# Mutating a nanobody against CutA

The target is the bacterial divalent-cation tolerance protein CutA: MSACCTIYVTCSDHNEALEISRTLVREKLAACANIMDGMTSVFVWDGEVCEEKESVLLLKTLEAKREKAIARIIDLHSYEVPCVTVWPINGGNPAYLKWVEDSLSGK

The starting nanobody, numbered sequentially along its chain: QVQLVETGGGLVQPGGSLRLSCTASGFTIKYYIMTWYRQAPGKQRELVAVINADGSSTNYTDSVRGRFTISRDNTKNMVYLQMNSLKPEDTAVYYCNVFNRKSWGQGTQVTVSS

The two are predicted to dock like this:
């Protein structure tokens, strides 16, 4: 079990994902971010199956920072009810995970 | 910049009709669910109508069903609300928005008065 986690966010478009990414990285709430475009969301609204085009944002951060990161993402997000979920990182490349920890270390 | 501008409001007698327009700029509406809401003085904003991205499915709040029709023209980046058989209870500021968004435009005032 690592001290790191991914935060999964869906965004209206690439520009929203990029602005959230820049803010969280600058504020040391995330070590890095990945943005993927061309995602189709499928869901039920008002009794109908609906589809929208969105962008996916994946943020790498620490478990210790996750609640502050979630709150900041919600504040920045254009959606009334944004998707923001935490995915624990159960393992991986040790050098990469250490880099995430070092990037966000505070004394 | 993303913007939605509502137009077409005005003063109308009961039983009359109005057509509201919503012009989008800075993004294309073709991928998104679009909505009309309204807010009467002293009331909370309420959903009026919804239309899916390709226009194939619509729904309405009960009080306007059969009188109002939402439509869209994705090539012109516009959404419409045709309002027929207007009643004084329909008096409100009408807002267009993308589904699940915090930010609202100025809206357009509809006043139904005898």

All structures and outcomes here come from computer prediction and may not reflect real binding.

## 1. What do K30S and I33T do together?

Both lie in CDR1, where K30 has no steady target contact and I33 rests against CutA's F43, C50 and E52. The calculation disfavors the pair relative to the parent sequence, the best design so far. No reliable bound arrangement emerges, and neither mutation can yet be singled out.

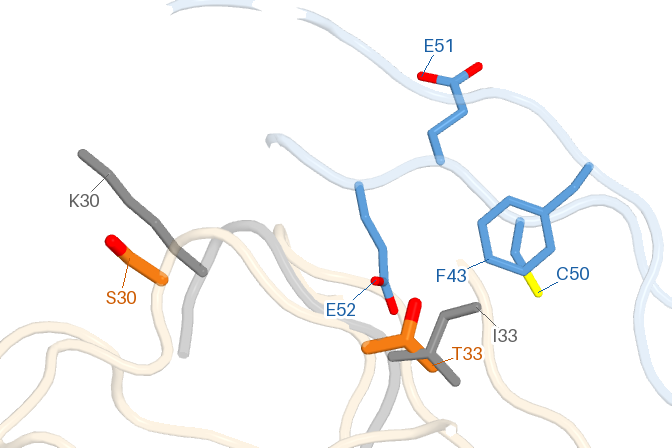
K30S and I33T near target F43, C50, E51 and E52, with old side chains gray, new ones orange and the target blue. In every panel, a dashed line is a polar contact in that particular model; some don't hold up in repeat predictions, and the text doesn't count them.

## 2. What does I33T do alone?

This round changes only the isoleucine beside CutA's F43, C50 and E52. It is disfavored, and the nanobody again cannot be placed confidently. Smaller, more polar threonine may cover this patch less well in these surroundings.

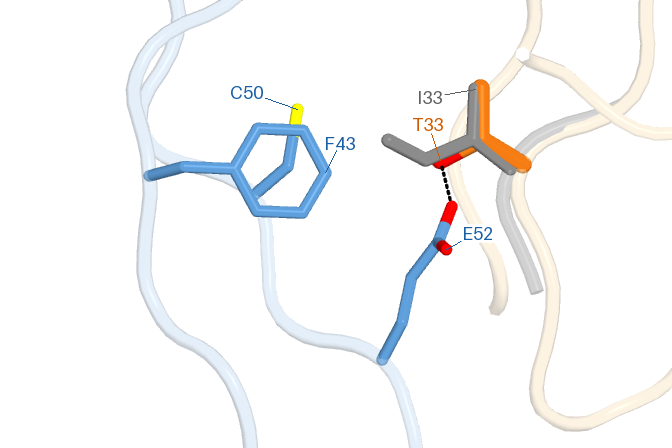
I33T with target F43, C50 and E52.

## 3. How does Y31D fare?

In CDR1, Y31 lies against CutA's K53, and their backbones share a hydrogen bond. The calculation has no clear preference, so the parent stays. Aspartate only grazes target E52 and K53, suggesting that the ring contributes little.

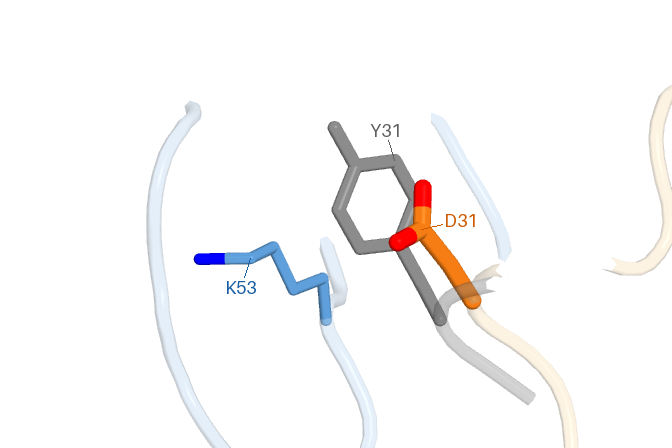
Y31D beside target K53.

## 4. What happens when Y31D joins I33T?

The tyrosine touches CutA's K53, and the isoleucine its F43, C50 and E52. The combination is disfavored. As with I33T alone, no dependable complex appears, so aspartate offers no apparent compensation.

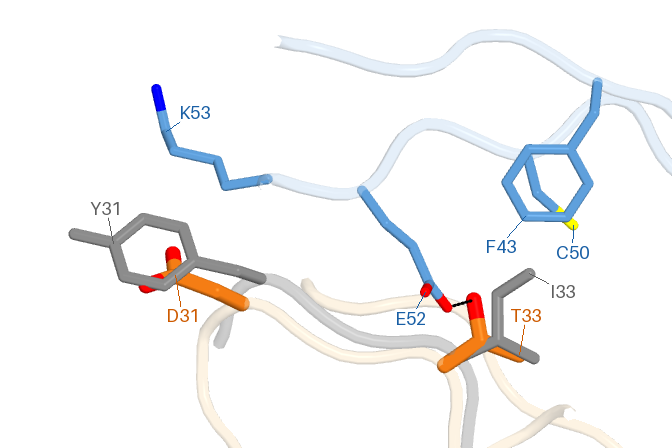
Y31D and I33T with target F43, C50, E52 and K53.

## 5. What happens when F99P joins I33T?

F99, in CDR3, leans on CutA's F43 and W45, and I33 also touches F43. This pair is strongly favored by the calculation and becomes the parent sequence.

P99 contacts target F43, W45 and C50, while T33 touches C50 and hydrogen-bonds to the backbone of E51. Framework Y37 gains a hydrogen bond to target D46 and the nanobody's V50 meets E48, though R101 and K102 give up contacts with target S78 and D75, respectively. Compact, rigid proline may let the loops settle differently against the target's strands. The gain needs F99P, but whether it also needs I33T is untested.

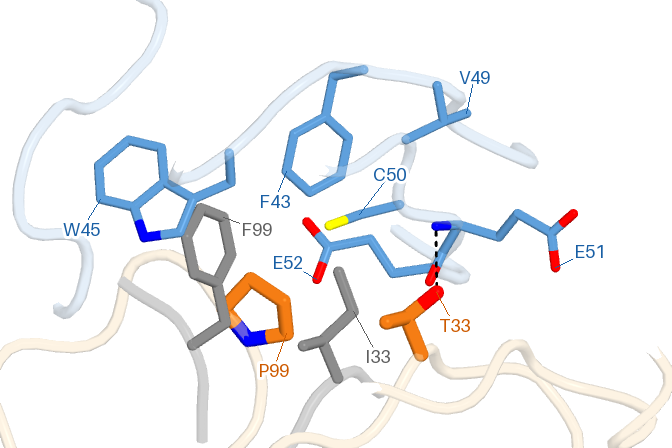
I33T and F99P with target F43, W45, V49, C50, E51 and E52.

## 6. How does Y31D fare in this parent?

Y31 still rests on CutA's K53. Aspartate is neither favored nor disfavored, and is not kept. It forms a salt bridge with K53, but the nanobody's K30 now sits near that same positive charge, possibly cancelling the benefit.

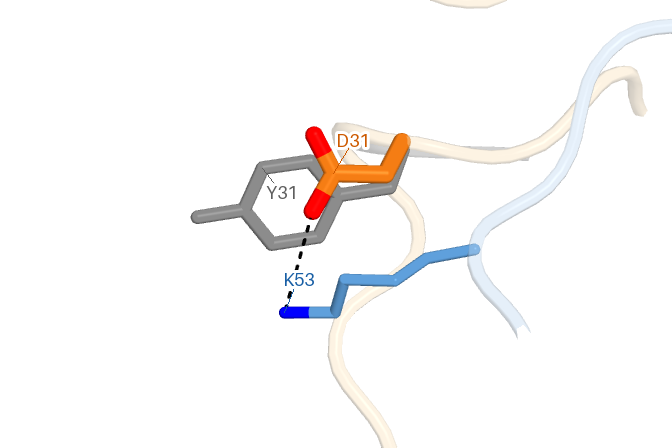
Y31D next to target K53.

## 7. What comes of Y32T with R101Q?

Y32, in CDR1, touches CutA's E52 and K53, while R101, in CDR3, forms a salt bridge with E52 and lies against Y79. The calculation disfavors the pair. T32 retains only E52, and Q101 merely brushes target S78. Lost aromatic surface or lost charge pairing could be responsible.

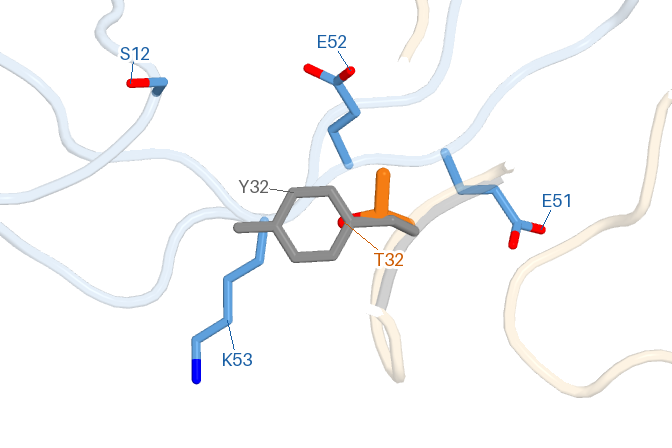
Y32T with target S12, E51, E52 and K53.

## 8. What is the effect of K102N?

K102, in CDR3, lies along CutA's S78 and Y79 and hydrogen-bonds to the backbones of H77 and S78. The mutation is disfavored. Asparagine keeps the S78 bond and adds one to Y79's backbone, but loses H77. It probably lacks the reach and charge that suit backbone carbonyls just past a helix end.

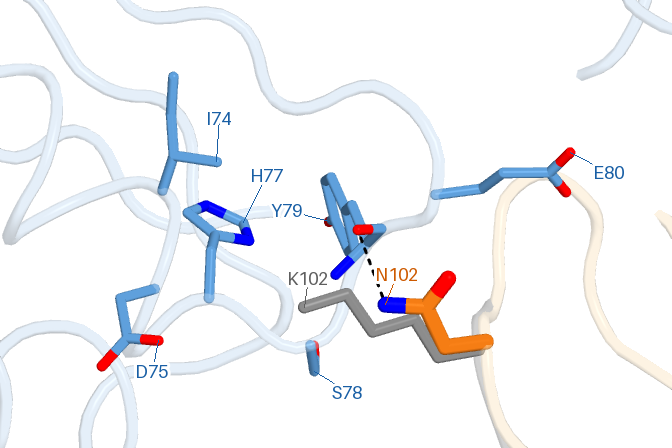
K102N with target I74, D75 and H77 through E80.

## 9. What does P99G do?

P99 nestles against CutA's F43, W45 and C50. Glycine is strongly disfavored by the calculation, which finds no trustworthy placement. Removing the ring likely empties a hydrophobic contact and loosens CDR3.

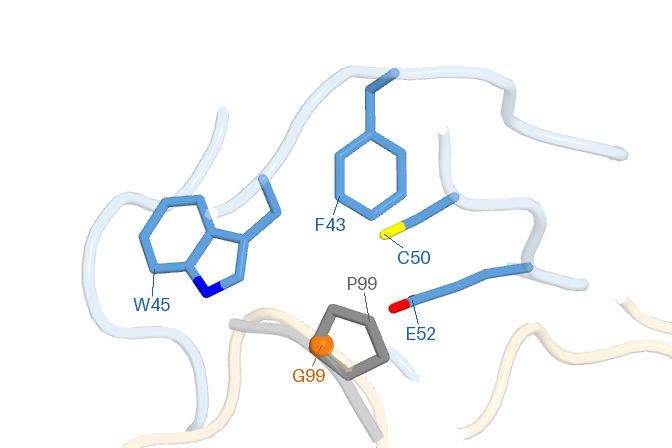
P99G with target F43, W45, C50 and E52.

## 10. How do Y31F and N100Y fare?

Y31 touches CutA's K53. N100, in CDR3, contacts target W45 and Y79 and hydrogen-bonds to the backbones of E80 and V81. The pair is heavily disfavored, leaving the complex uncertain. Since position 31 tolerates a more drastic change, the likelier cause is a bulky tyrosine disrupting asparagine's bonds.

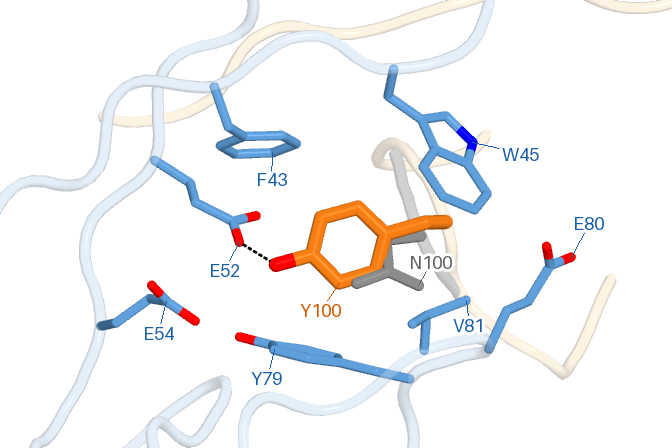
N100Y with target F43, W45, E52, E54, Y79, E80 and V81.

## 11. What about V98I with R101Y?

In CDR3, V98 just grazes CutA's E52, while R101 pairs with its charge and touches Y79. The calculation disfavors these mutations. I98 rests on E52 and Y101 on target S12 and Y79, but the salt bridge disappears, as does a hydrogen bond from the nanobody's A53 to target E51. The added nonpolar contact may not repay those losses.

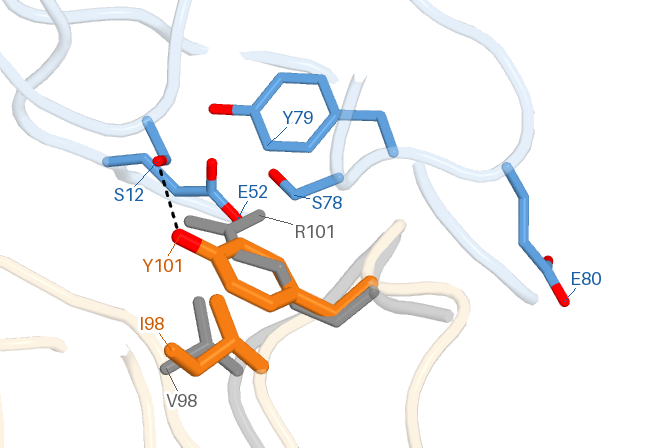
V98I and R101Y with target S12, E52, S78, Y79 and E80.

## 12. What is the effect of A53L?

The nanobody's A53, in CDR2, hydrogen-bonds through its backbone to CutA's E51. Leucine is favored and enters the parent sequence. It lies against E51 instead, plausibly covering the nonpolar stem of that glutamate. Nearby, Y31 regains its backbone bond with target K53, while Y32 loses contact with that lysine.

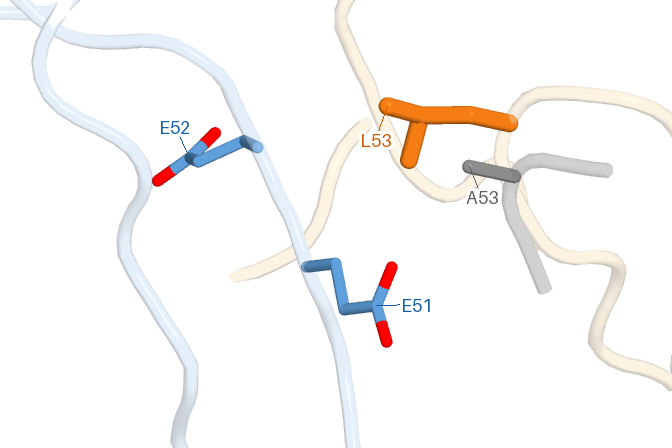
A53L with target E51 and E52.

## 13. What do N100G and K102N do together?

N100 bonds to the backbones of CutA's E80 and V81, and K102 to those of I74, H77 and S78. The calculation strongly disfavors the pair. G100 scarcely reaches target W45 and N102 shifts to E80, so those backbone bonds vanish, although R101 gains a hydrogen bond to Y79. K102N alone cost less in the previous parent, suggesting that glycine adds to the loss.

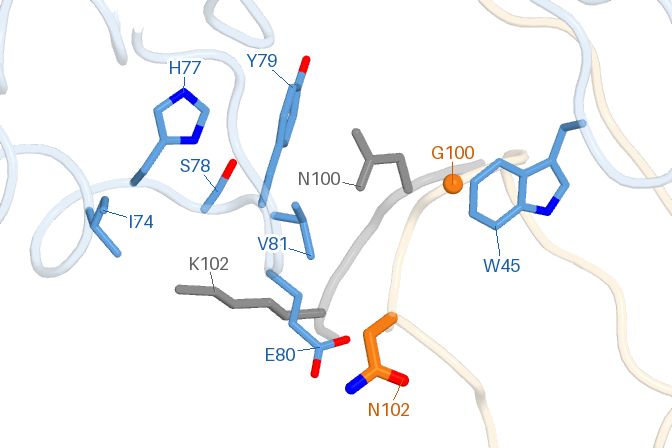
N100G and K102N with target W45, I74 and H77 through V81.

## 14. How do Y32I and R101L fare?

Y32 touches CutA's E52 and hydrogen-bonds to the backbone of S12, while R101 meets E52 and Y79. This combination is strongly disfavored. I32 still touches E52 and L101 rests on target S78, but neither side chain can hydrogen-bond or pair charges. That probably matters around an acidic residue, though their shares cannot be separated.

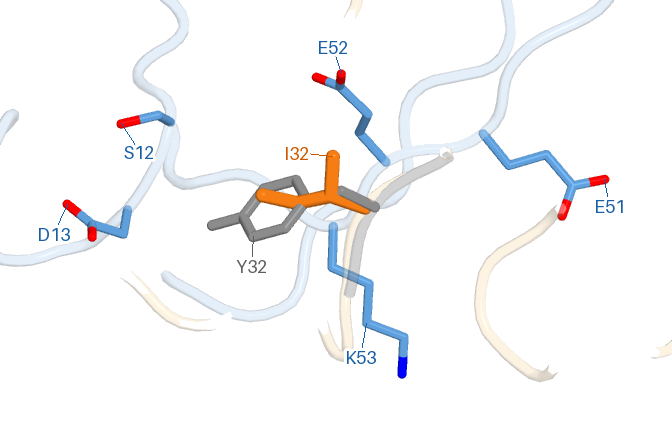
Y32I with target S12, D13, E51, E52 and K53.

## 15. What comes of Y31D with T33S?

Y31 contacts CutA's K53, while T33 touches C50 and bonds to the backbone of E51. The calculation rates the pair level with the parent, which stays. All these contacts persist, suggesting that position 33 needs its hydroxyl and backbone more than its methyl group.

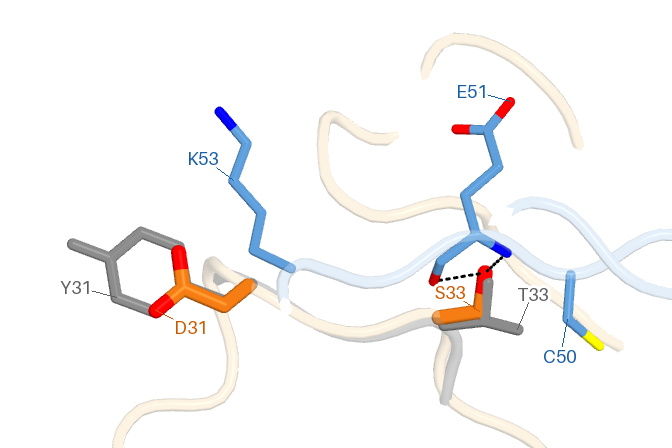
Y31D and T33S with target C50, E51 and K53.

## 16. What about Y31N with V50E?

Y31 lies on CutA's K53, and the nanobody's V50, in CDR2, lies on E48. The pair is sharply disfavored. N31 preserves the tyrosine's contacts, whereas E50 brings a negative charge up against target E48. Repulsion is the likely explanation, although V50E is not tested alone.

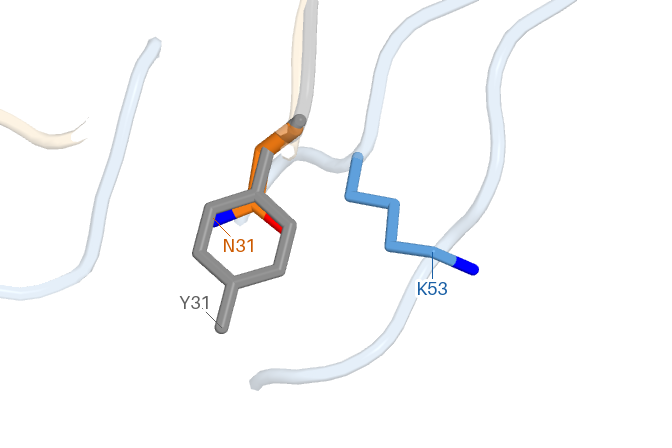
Y31N beside target K53.

## 17. What does K102T do?

K102 bonds to the backbones of CutA's I74, H77 and S78 and leans on S78 and Y79. Threonine is disfavored by the calculation. It touches only target E80 and, like asparagine, seems too short to reach the helix end.

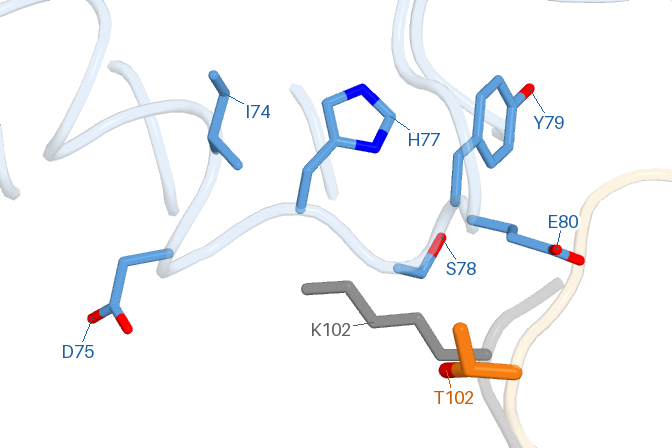
K102T with target I74, D75 and H77 through E80.

## 18. What does K30S do alone?

K30, in CDR1, has no lasting contact with CutA. The calculation is indifferent to the change, and the parent stays. Serine makes no steady contact either, consistent with a position outside the interface.

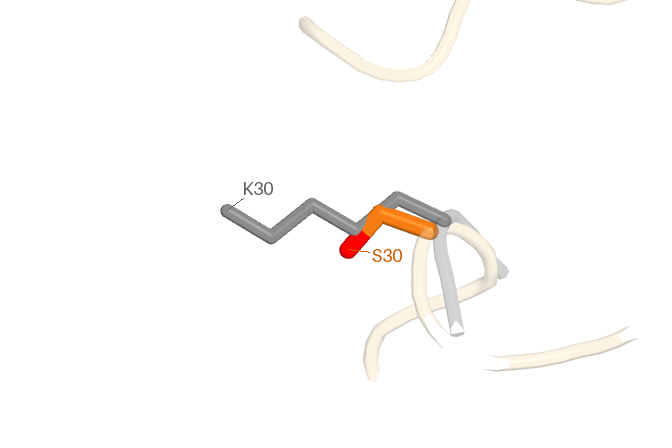
K30S, with no target residue close enough to be drawn.

## What does CutA want from a binder?

The best design overall carries I33T, F99P and A53L: QVQLVETGGGLVQPGGSLRLSCTASGFTIKYYTMTWYRQAPGKQRELVAVINLDGSSTNYTDSVRGRFTISRDNTKNMVYLQMNSLKPEDTAVYYCNVPNRKSWGQGTQVTVSS

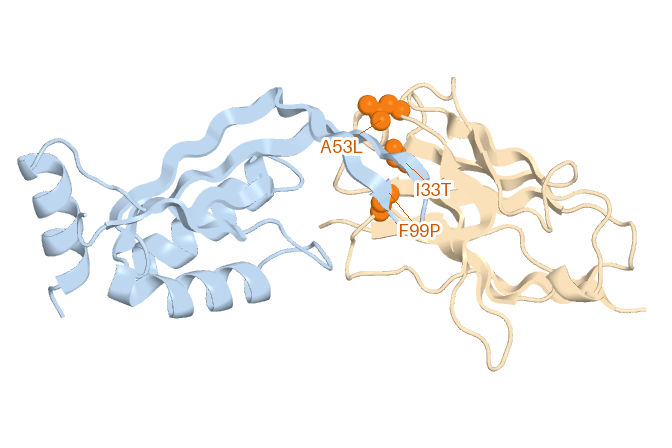
The final complex, with the target pale blue, the nanobody pale orange and side chains that differ from the start as orange spheres.

The calculation strongly favors this design over the start, with moderate confidence in its interface.

In CDR3, the predictions favor proline at 99 against CutA's F43, W45 and C50, and long, positive lysine at 102 reaching the backbone around I74 to S78. They also support keeping N100 for the backbone of target E80 and V81, and R101 for E52, though these two are changed only alongside other mutations.

In CDR1 and CDR2, they favor a small hydroxyl side chain at 33, provided P99 is present, and leucine at 53, both meeting target E51. Y32, also changed only in pairs, appears worth keeping beside target S12 and E52. Positions 30 and 31 look tolerant.

The predictions weigh against glycine at 99 and shorter, neutral residues at 102. On the less direct evidence of paired mutations, they also discourage glycine or a bulky ring at 100, losing the charge at 101, and an acidic residue at 50 facing CutA's E48.